# A helical minibinder against urease accessory protein UreF

The starting design was an 85-residue minibinder that lay against UreF, a urease accessory protein from the Terrabacteria group. All structures and effects described here came from a predictive model, and real binding may differ.

Target sequence: MTADLLLMQVTDSTFPIGAYAHSFGLETYVTCGVVADESSAERYVRRQLAGPLTYTELLGMRLAFERAGNSDVPGVLGLEATIAAHRVPCELREASQRLAARFCRMVPELLGESAAKRFARYADAGGVHAVNVAYGVFAQVAGIPLEDLLRRYLYTQVSAMVTTCVKAVPLSQTAGQRILRQSYESQQDAVARALAASEGDLCRSFPGFDIRSIEHETLYTRLYMS

Starting binder sequence: GPTLEDALFDLISLVAQNIRKAIAGKDEEIKKDLQKISKVKSNKKKVKLLKEVIEKFAKKHPEEKEAIEYARKLYKVFKEKHPDV

Modelled complex:
């Protein structure tokens, strides 16, 4: 009962972390014409659900939840380092870090003393955090069931993507609602895949061809070797 | 598994994101060429146009070696899986 309401509160569009939810570069796809109408917007949502939403967002969140349950703060910070290395472009990474900082400041106010202390071990450790990881740790200490967390977080991300498409392409409100409704099976599949995935699947971009080594090598070189 | 159309959408999306980052909004010709790809119906045409944009990008921005290499590797991996387009 309390866990359901808490989950709804922290995933609500009005939750005050100042967030535009993860767009995964949606503005780039719109300005380049990759997302230009209802059909291409639907495909964009479905492809994000098949790749990065499953293997970076949800899998990262699941692993954070599990490692927090084992009191493995260094393991949680390791997830954040891996995810940061795969987020392209740097604006997307920085947005996640800003949201995480605001989330980490806000959510101790919603926790009992013991849970707040456990959350603080993570929140006060290391340098910068990732918002999906922070949600995973928070849900664990708050007693929110993992599967409920994944479903609700994912729905919120897809809804935000749809809202962005309505504004940016643009699309009608009705087209946006069609895309959101059409995404339900893909959302359920993404949650199932994230629950079944191995840790080696983390940051797998697109399952149709395995490009993680290409993305990691190229991104690392551009970010760290210049 | 993903359909050919989905795999091609993924390829175009990754290449477009990579090239746009590298040009930082300073090449309207390349930006317009990327936009044109979405308007064609034929998968063979999309693949051809994407290759042309990658090579035009390489010629106009030869200093962007890592971005060029990334785009070419993505294209190569796609063509190996889908040789008929």
């Amino acid at each position: 009962m309390t866990a359901d309401l808490l989950l709804m509160q922290v995933t609500d569009s009005t939750f005050p972390i100042g967030a535009y939810a993860h767009s995964f570069g949606l503005e780039t796809y719109v300005t380049c014409g990759v997302v230009a109408d209802e059909s291409s917007a639907e495909r964009y949502v479905r492809r994000q659900l098949a790749g990065p939403l499953t293997y970076t967002e949800l899998l990262g969140m699941r692993l954070a939840f599990e490692r927090a349950g084992n009191s493995d703060v260094p393991g949680v910070l390791g997830l954040e380092a891996t995810i940061a290395a795969h987020r392209v472009p740097c604006e997307l990474r920085e947005a996640s870090q800003r949201l995480a900082a605001r989330f980490c400041r806000m959510v101790p106010e919603l926790l009992g003393e013991s849970a707040a202390k456990r959350f603080a071990r993570y929140a006060d450790a290391g340098g910068v955090h990732a918002v999906n990881v922070a949600y995973g740790v928070f849900a664990q200490v708050a007693g929110i069931p993992l599967e409920d967390l994944l479903r609700r977080y994912l729905y919120t991300q897809v809804s935000a993507m749809v809202t962005t498409c309505v504004k940016a392409v643009p699309l009608s409100q009705t087209a946006g609602q069609r895309i959101l409704r059409q995404s339900y099976e893909s959302q359920q599949d993404a949650v199932a895949r994230a629950l079944a995935a191995s840790e080696g699947d983390l940051c797998r971009s697109f399952p149709g061809f395995d490009i993680r080594s290409i993305e990691h090598e190229t991104l690392y070189t551009r970010l760290y070797m210049s | 598994g993903p359909t050919l159309e989905d795999a091609l959408f993924d390829l175009i999306s990754l290449v477009a994101q990579n090239i746009r980052k590298a040009i930082a909004g300073k090449d309207e010709e390349i930006k317009k060429d990327l936009q044109k790809i979405s308007k064609v119906k034929s998968n063979k045409k999309k693949v051809k146009l994407l290759k042309e944009v990658i090579e035009k990008f390489a010629k106009k921005h030869p200093e962007e070696k890592e971005a060029i290499e990334y785009a070419r590797k993505l294209y190569k991996v796609f063509k190996e899986k889908h040789p008929d387009v």

Binder helix 1 ran across the site, with D6 and D10 facing a cluster of target arginines and F9 lying among the target's V34, R43, Y44 and R47. Helix 2 met the target around T31, C32 and G33, while helix 4 covered the stretch from G208 to T221. Replacements always refer to the binder, and each variant was compared with its parent, the best design up to that point.

## K73M

K73, in helix 4, lay against target I214 and formed a salt bridge with E217. With methionine there, predicted binding stayed about where it was. M73 kept the I214 contact without the charge pair, suggesting that this bridge contributed little. The parent was retained.

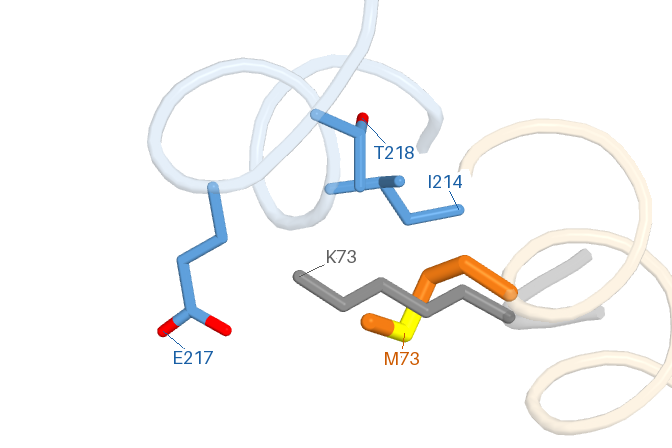
K73M beside target I214, E217 and T218, with the old side chain gray, the new one orange and target residues blue. These views use one predicted model apiece and draw its polar contacts as dashes; only those that persist from model to model count as bonds in the text.

## L14D

L14, in helix 1, rested on target F206. With aspartate, the binder's modelled hold loosened. D14 still reached F206, but the pose shifted and binder A16 and Y70 lost contacts with target C32 and I214, respectively. A short, charged side chain probably suited this aromatic surface poorly, and the variant was dropped.

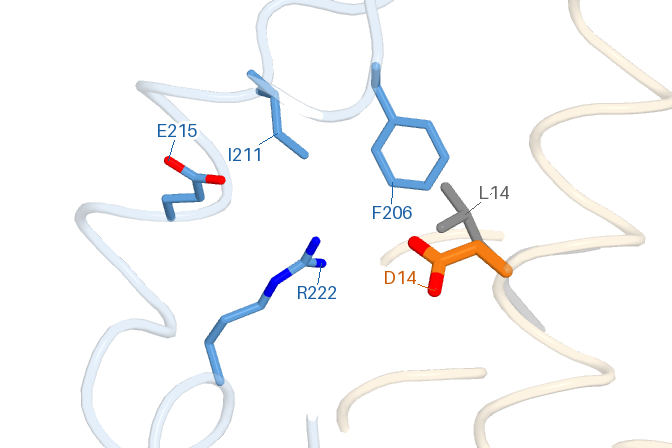
L14D with target F206, I211, E215 and R222.

## Q17L/E66K

Q17, in helix 1, touched target Y29, and E66, in helix 4, touched T221. This variant's predicted binding was far stronger than the parent's, and it became the new parent. L17 packed against target P89, which binder R20 now also reached, while K66 stayed on T221. Leucine may have offered the proline a better nonpolar partner, but neither replacement was tested alone.

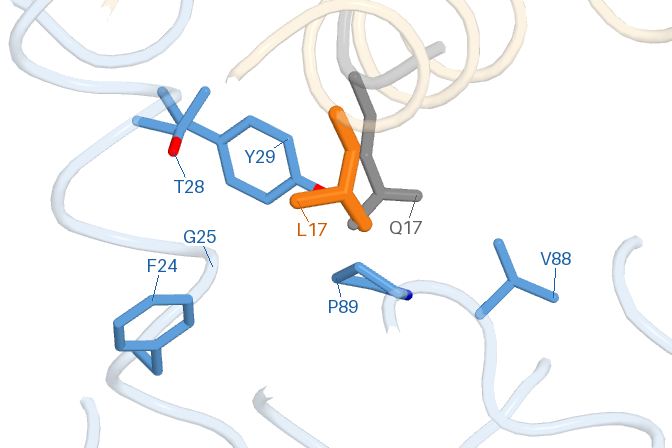
Q17L with target F24, G25, T28, Y29, V88 and P89.

## R20D/K31I

R20, in helix 1, touched target T28 and P89 and paired with E91; K31, in helix 2, touched target T31. The pair was predicted to leave the binder holding more tightly, and was carried forward. D20 hydrogen-bonded to T28, binder L17 gained contact with the same threonine, and I31 only grazed target T31 and C32. A closer fit around T28 may have outweighed the lost salt bridge, though the two replacements' shares were not separated.

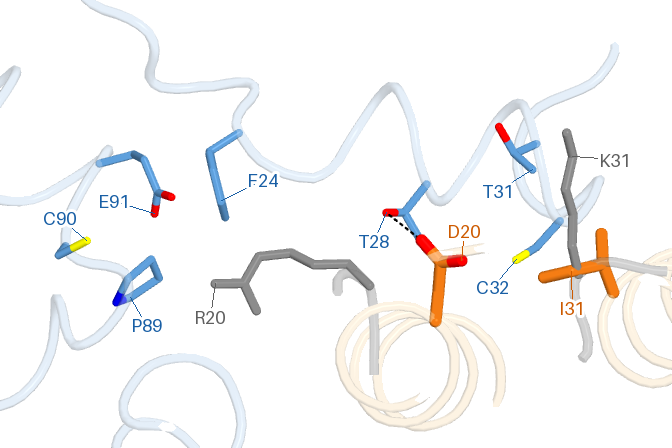
R20D/K31I with target F24, T28, T31, C32, P89, C90 and E91.

## L11M/S13E

In helix 1, L11 lay on target F209 and S13 on Y29. With these replacements, the binder was expected to grip far worse, and they were discarded. The model could not place the binder reliably, so no new contacts could be read. A large, charged glutamate may not have fitted beside Y29, although M11 could also have contributed.

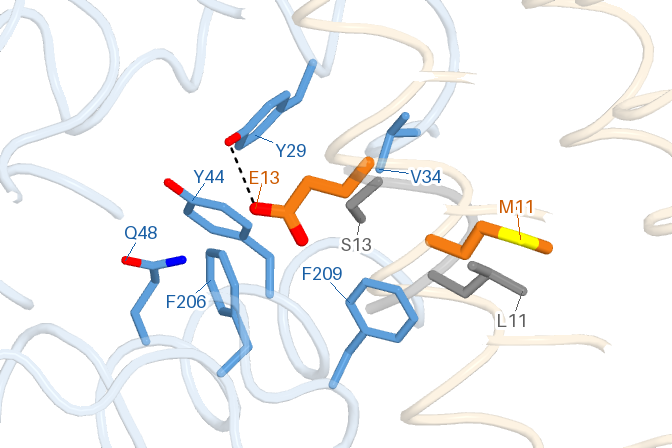
L11M/S13E with target Y29, V34, Y44, Q48, F206 and F209.

## F9D

F9 sat among target V34, R43, Y44 and R47. When it became aspartate, predicted binding got far worse, and the parent stood. D9 touched only R47, and binder D6 lost its salt bridges to R43 and R47. Despite the nearby positive charges, this spot apparently needed a broad nonpolar face more than another acid.

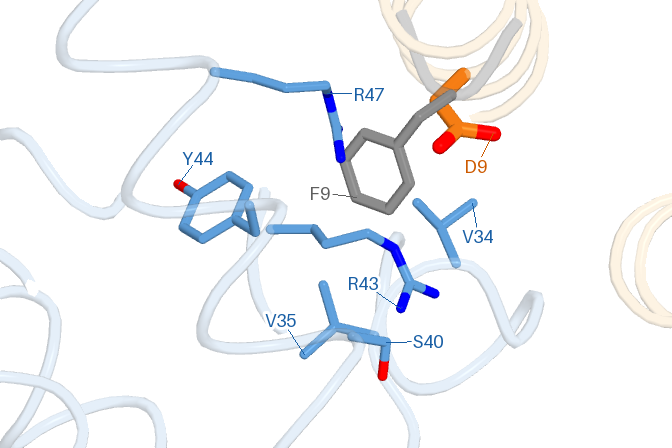
F9D with target V34, V35, S40, R43, Y44 and R47.

## F9L/I12V

This variant changed F9, in the same pocket, along with I12, which only brushed target V34. The computed hold loosened, and neither replacement was kept. L9 touched only R43, while V12 remained marginal. The loss of the ring's reach was the likelier cause, suggesting that hydrophobicity alone was not enough.

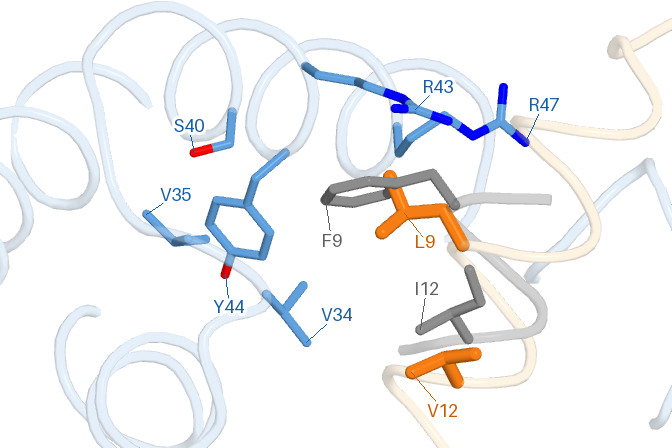
F9L/I12V with target V34, V35, S40, R43, Y44 and R47.

## L11F/A67M

L11 touched target F209, whereas A67, in helix 4, had no consistent target contact. Predicted binding was on par with that of the parent, which stayed. F11 still lay on F209 and M67 found no steady partner, so the extra bulk seemed tolerated but added nothing evident.

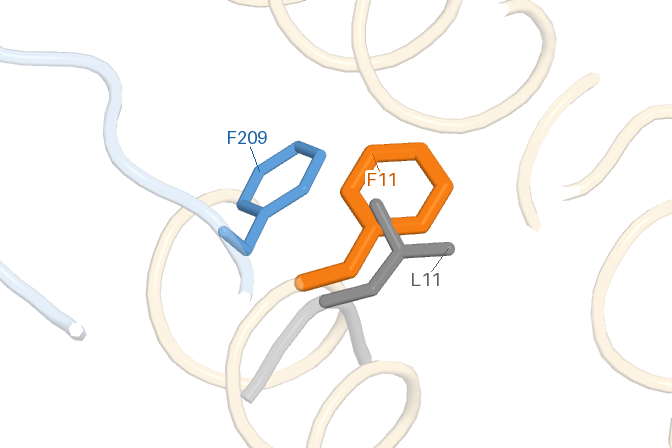
L11F with target F209.

## F9L/D10W

Next to F9 and its pocket, D10 formed a salt bridge with target R47 and touched F206. Replacing both was predicted to leave the binder holding far less tightly, and the variant was set aside. L9 reached only R43 and R47, while W10 spread over target Q48, P52 and F206. The pose moved, and binder D6 lost its bridges to R46 and R47. The new tryptophan surface apparently could not make up for the lost ring and charge pairs.

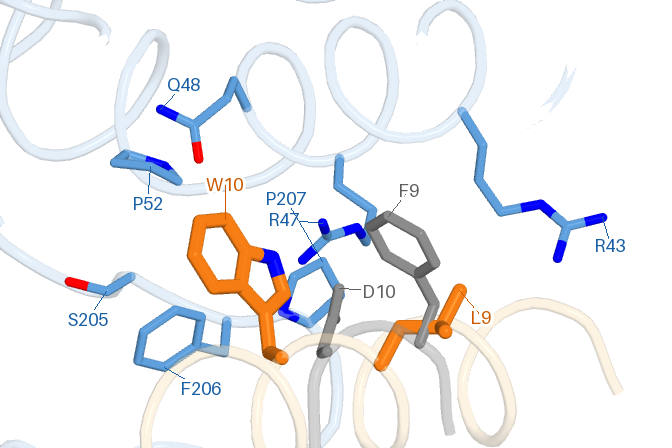
F9L/D10W with target R43, R47, Q48, P52, S205, F206 and P207.

## D10E/K21E

D10 paired with target R47, and K21, farther along helix 1, touched Y224 in the parent. With both as glutamate, the modelled grip was far worse, so the parent remained. Yet E10 kept the R47 bridge and added a hydrogen bond to the target's G208 backbone, while E21 paired with R222. These contacts did not explain the loss, and neither replacement could be singled out.

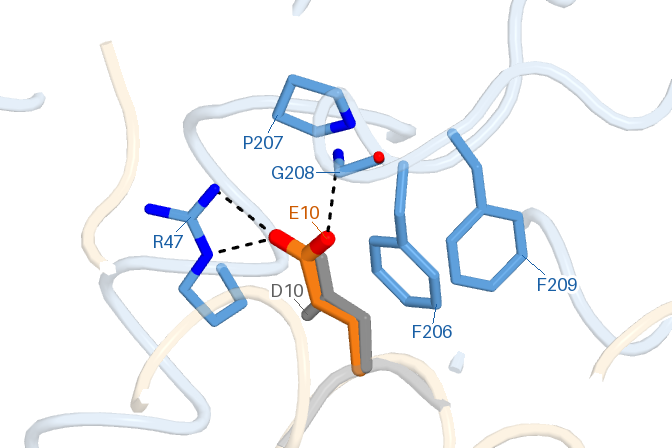
D10E with target R47, F206, P207, G208 and F209.

## T3S

T3, in the binder's N-terminal loop, made no lasting contact with the target. With serine, predicted binding stayed much as it was, and the replacement was not adopted. S3 likewise had no regular partner, consistent with a peripheral position.

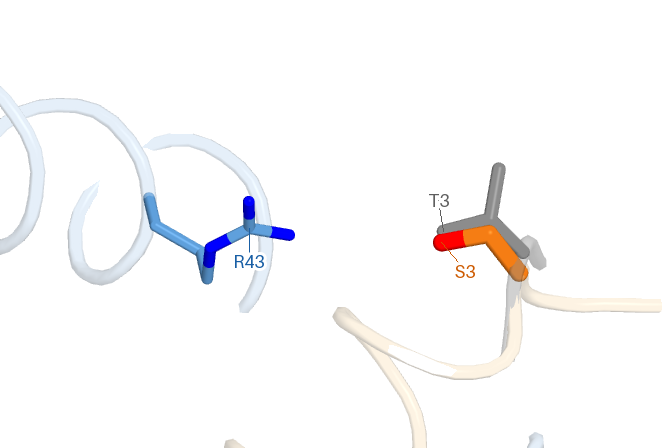
T3S with target R43.

## F9Y/S38L

F9 occupied its pocket, and S38, in helix 2, hydrogen-bonded to the backbone of target G33. With this pair, the expected hold loosened sharply, and the parent was kept. Y9 retained V34, R43 and R47 but lost Y44. L38 packed on target G33 and V34 without the hydrogen bond, and binder Q35 lost its backbone bond to C32. Either the added hydroxyl or leucine's bulk against the target loop could have been responsible.

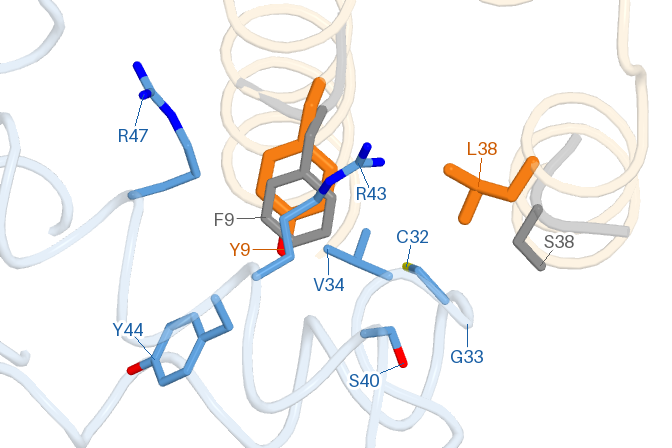
F9Y/S38L with target C32, G33, V34, S40, R43, Y44 and R47.

## S13V/Q35L

S13 touched target Y29. Binder Q35, in helix 2, lay on C32 and hydrogen-bonded to the backbones of target T31 and C32. Predicted binding was far weaker than the parent's, and the variant was dropped. V13 still touched Y29, and L35 kept the C32 interactions but lost the T31 bond. Crowding by the branched valine, the missing bond, or both may have been the cause.

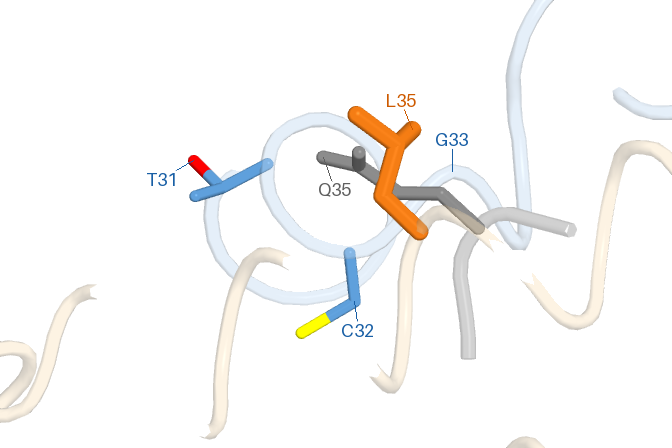
Q35L with target T31, C32 and G33.

## S13G

Here S13, against target Y29, was replaced alone. Glycine was predicted to leave the binder holding more tightly, and this variant became the parent. G13 only skimmed target Y29 and V34, but binder F9 now reached Y29. Although glycine usually costs helix stability, removing the side chain may have allowed a closer fit, in keeping with the poor results of the variants carrying glutamate or valine here.

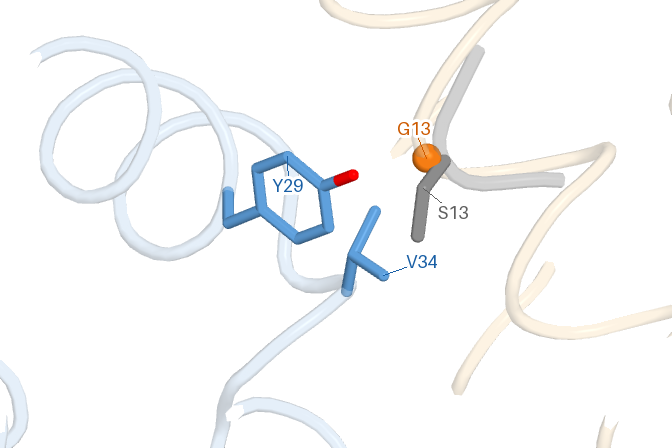
S13G with target Y29 and V34.

## L14K/K81P

L14 lay on target F206 and I211, and K81, in helix 4, hydrogen-bonded to the G208 backbone. With both replaced, the computed grip was about the same, and the parent stayed. K14 kept F206 and formed a salt bridge with target E215, while P81 lost the hydrogen bond and hardly met G208. Unlike aspartate, lysine could offer both a long nonpolar stem and a charge complementary to E215, though gains and losses may have cancelled.

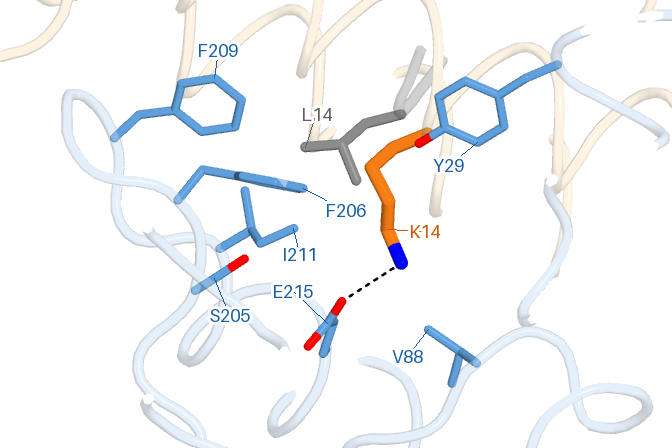
L14K with target Y29, V88, S205, F206, F209, I211 and E215.

## D6S/D10W

D6 formed salt bridges with target R43, R46 and R47, and D10 paired with R47 while touching F206 and F209. With both acids replaced, predicted binding got far worse, and the variant was not kept. S6 made only glancing contact with target R47 and P207, while W10 lay on R47, Q48, P52 and F206. Leaving the arginines without these partners probably cost more than the added packing returned.

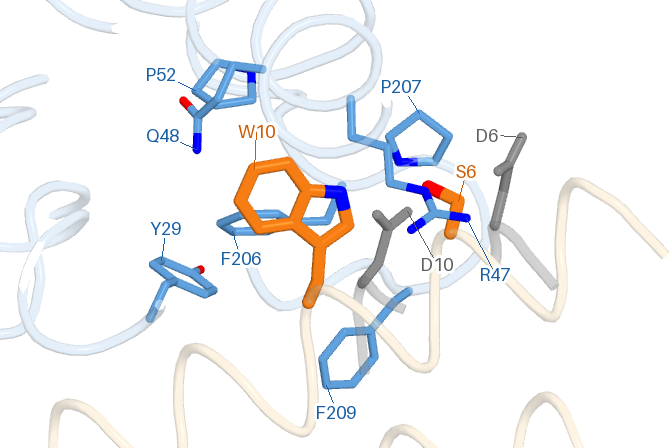
D6S/D10W with target Y29, R47, Q48, P52, F206, P207 and F209.

## F9L/F78Q

F9 now spanned target Y29, V34, R43, Y44 and R47, and F78, in helix 4, rested on F209. With this pair, the modelled hold loosened greatly, and the parent was retained. L9 touched only R43, Q78 scarcely reached F209, and the binder shifted, losing its hydrogen bonds to the C32 backbone from Q35 and the G33 backbone from S38. Removing aromatic packing at separate patches probably unsettled the interface.

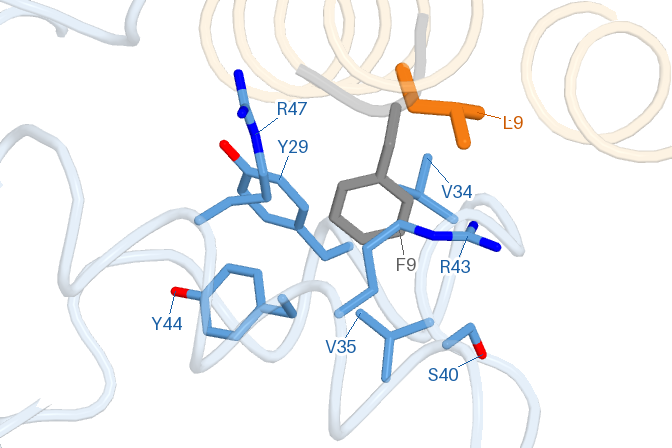
F9L with target Y29, V34, V35, S40, R43, Y44 and R47.

## The final design and what UreF favored

The best design carried S13G/Q17L/R20D/K31I/E66K. Its interface was modelled with confidence, and its predicted binding was far stronger than that of the starting design.

Final binder sequence: GPTLEDALFDLIGLVALNIDKAIAGKDEEIIKDLQKISKVKSNKKKVKLLKEVIEKFAKKHPEEKKAIEYARKLYKVFKEKHPDV

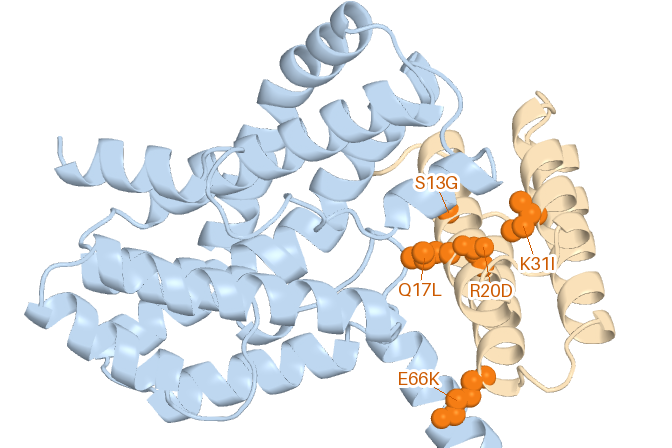
The final complex, with the target pale blue, the binder pale orange and side chains that differ from the start as orange spheres.

The predictions favored phenylalanine at binder position 9, among target Y29, V34, R43, Y44 and R47, with aspartates at 6 and 10 facing the arginines. Every variant that altered one of these lost ground, although only F9D did so as a single replacement. Position 13 did best as glycine. Leucine at 17 and aspartate at 20, both near target T28, belonged to favorable pairs, with K66 and I31 respectively.

The modelled interface also rested on nonpolar binder residues at 11, 14, 74, 77 and 78 covering target F206, F209 and I211, and on binder Q35 and S38 hydrogen-bonding to the target backbone from T31 to G33. Position 3 and the salt bridge at 73 appeared more forgiving. The predictions argued against aspartate at 9 or 14 and, less directly, against larger side chains at 13, tryptophan at 10, and leucine in place of the polar residues at 35 and 38.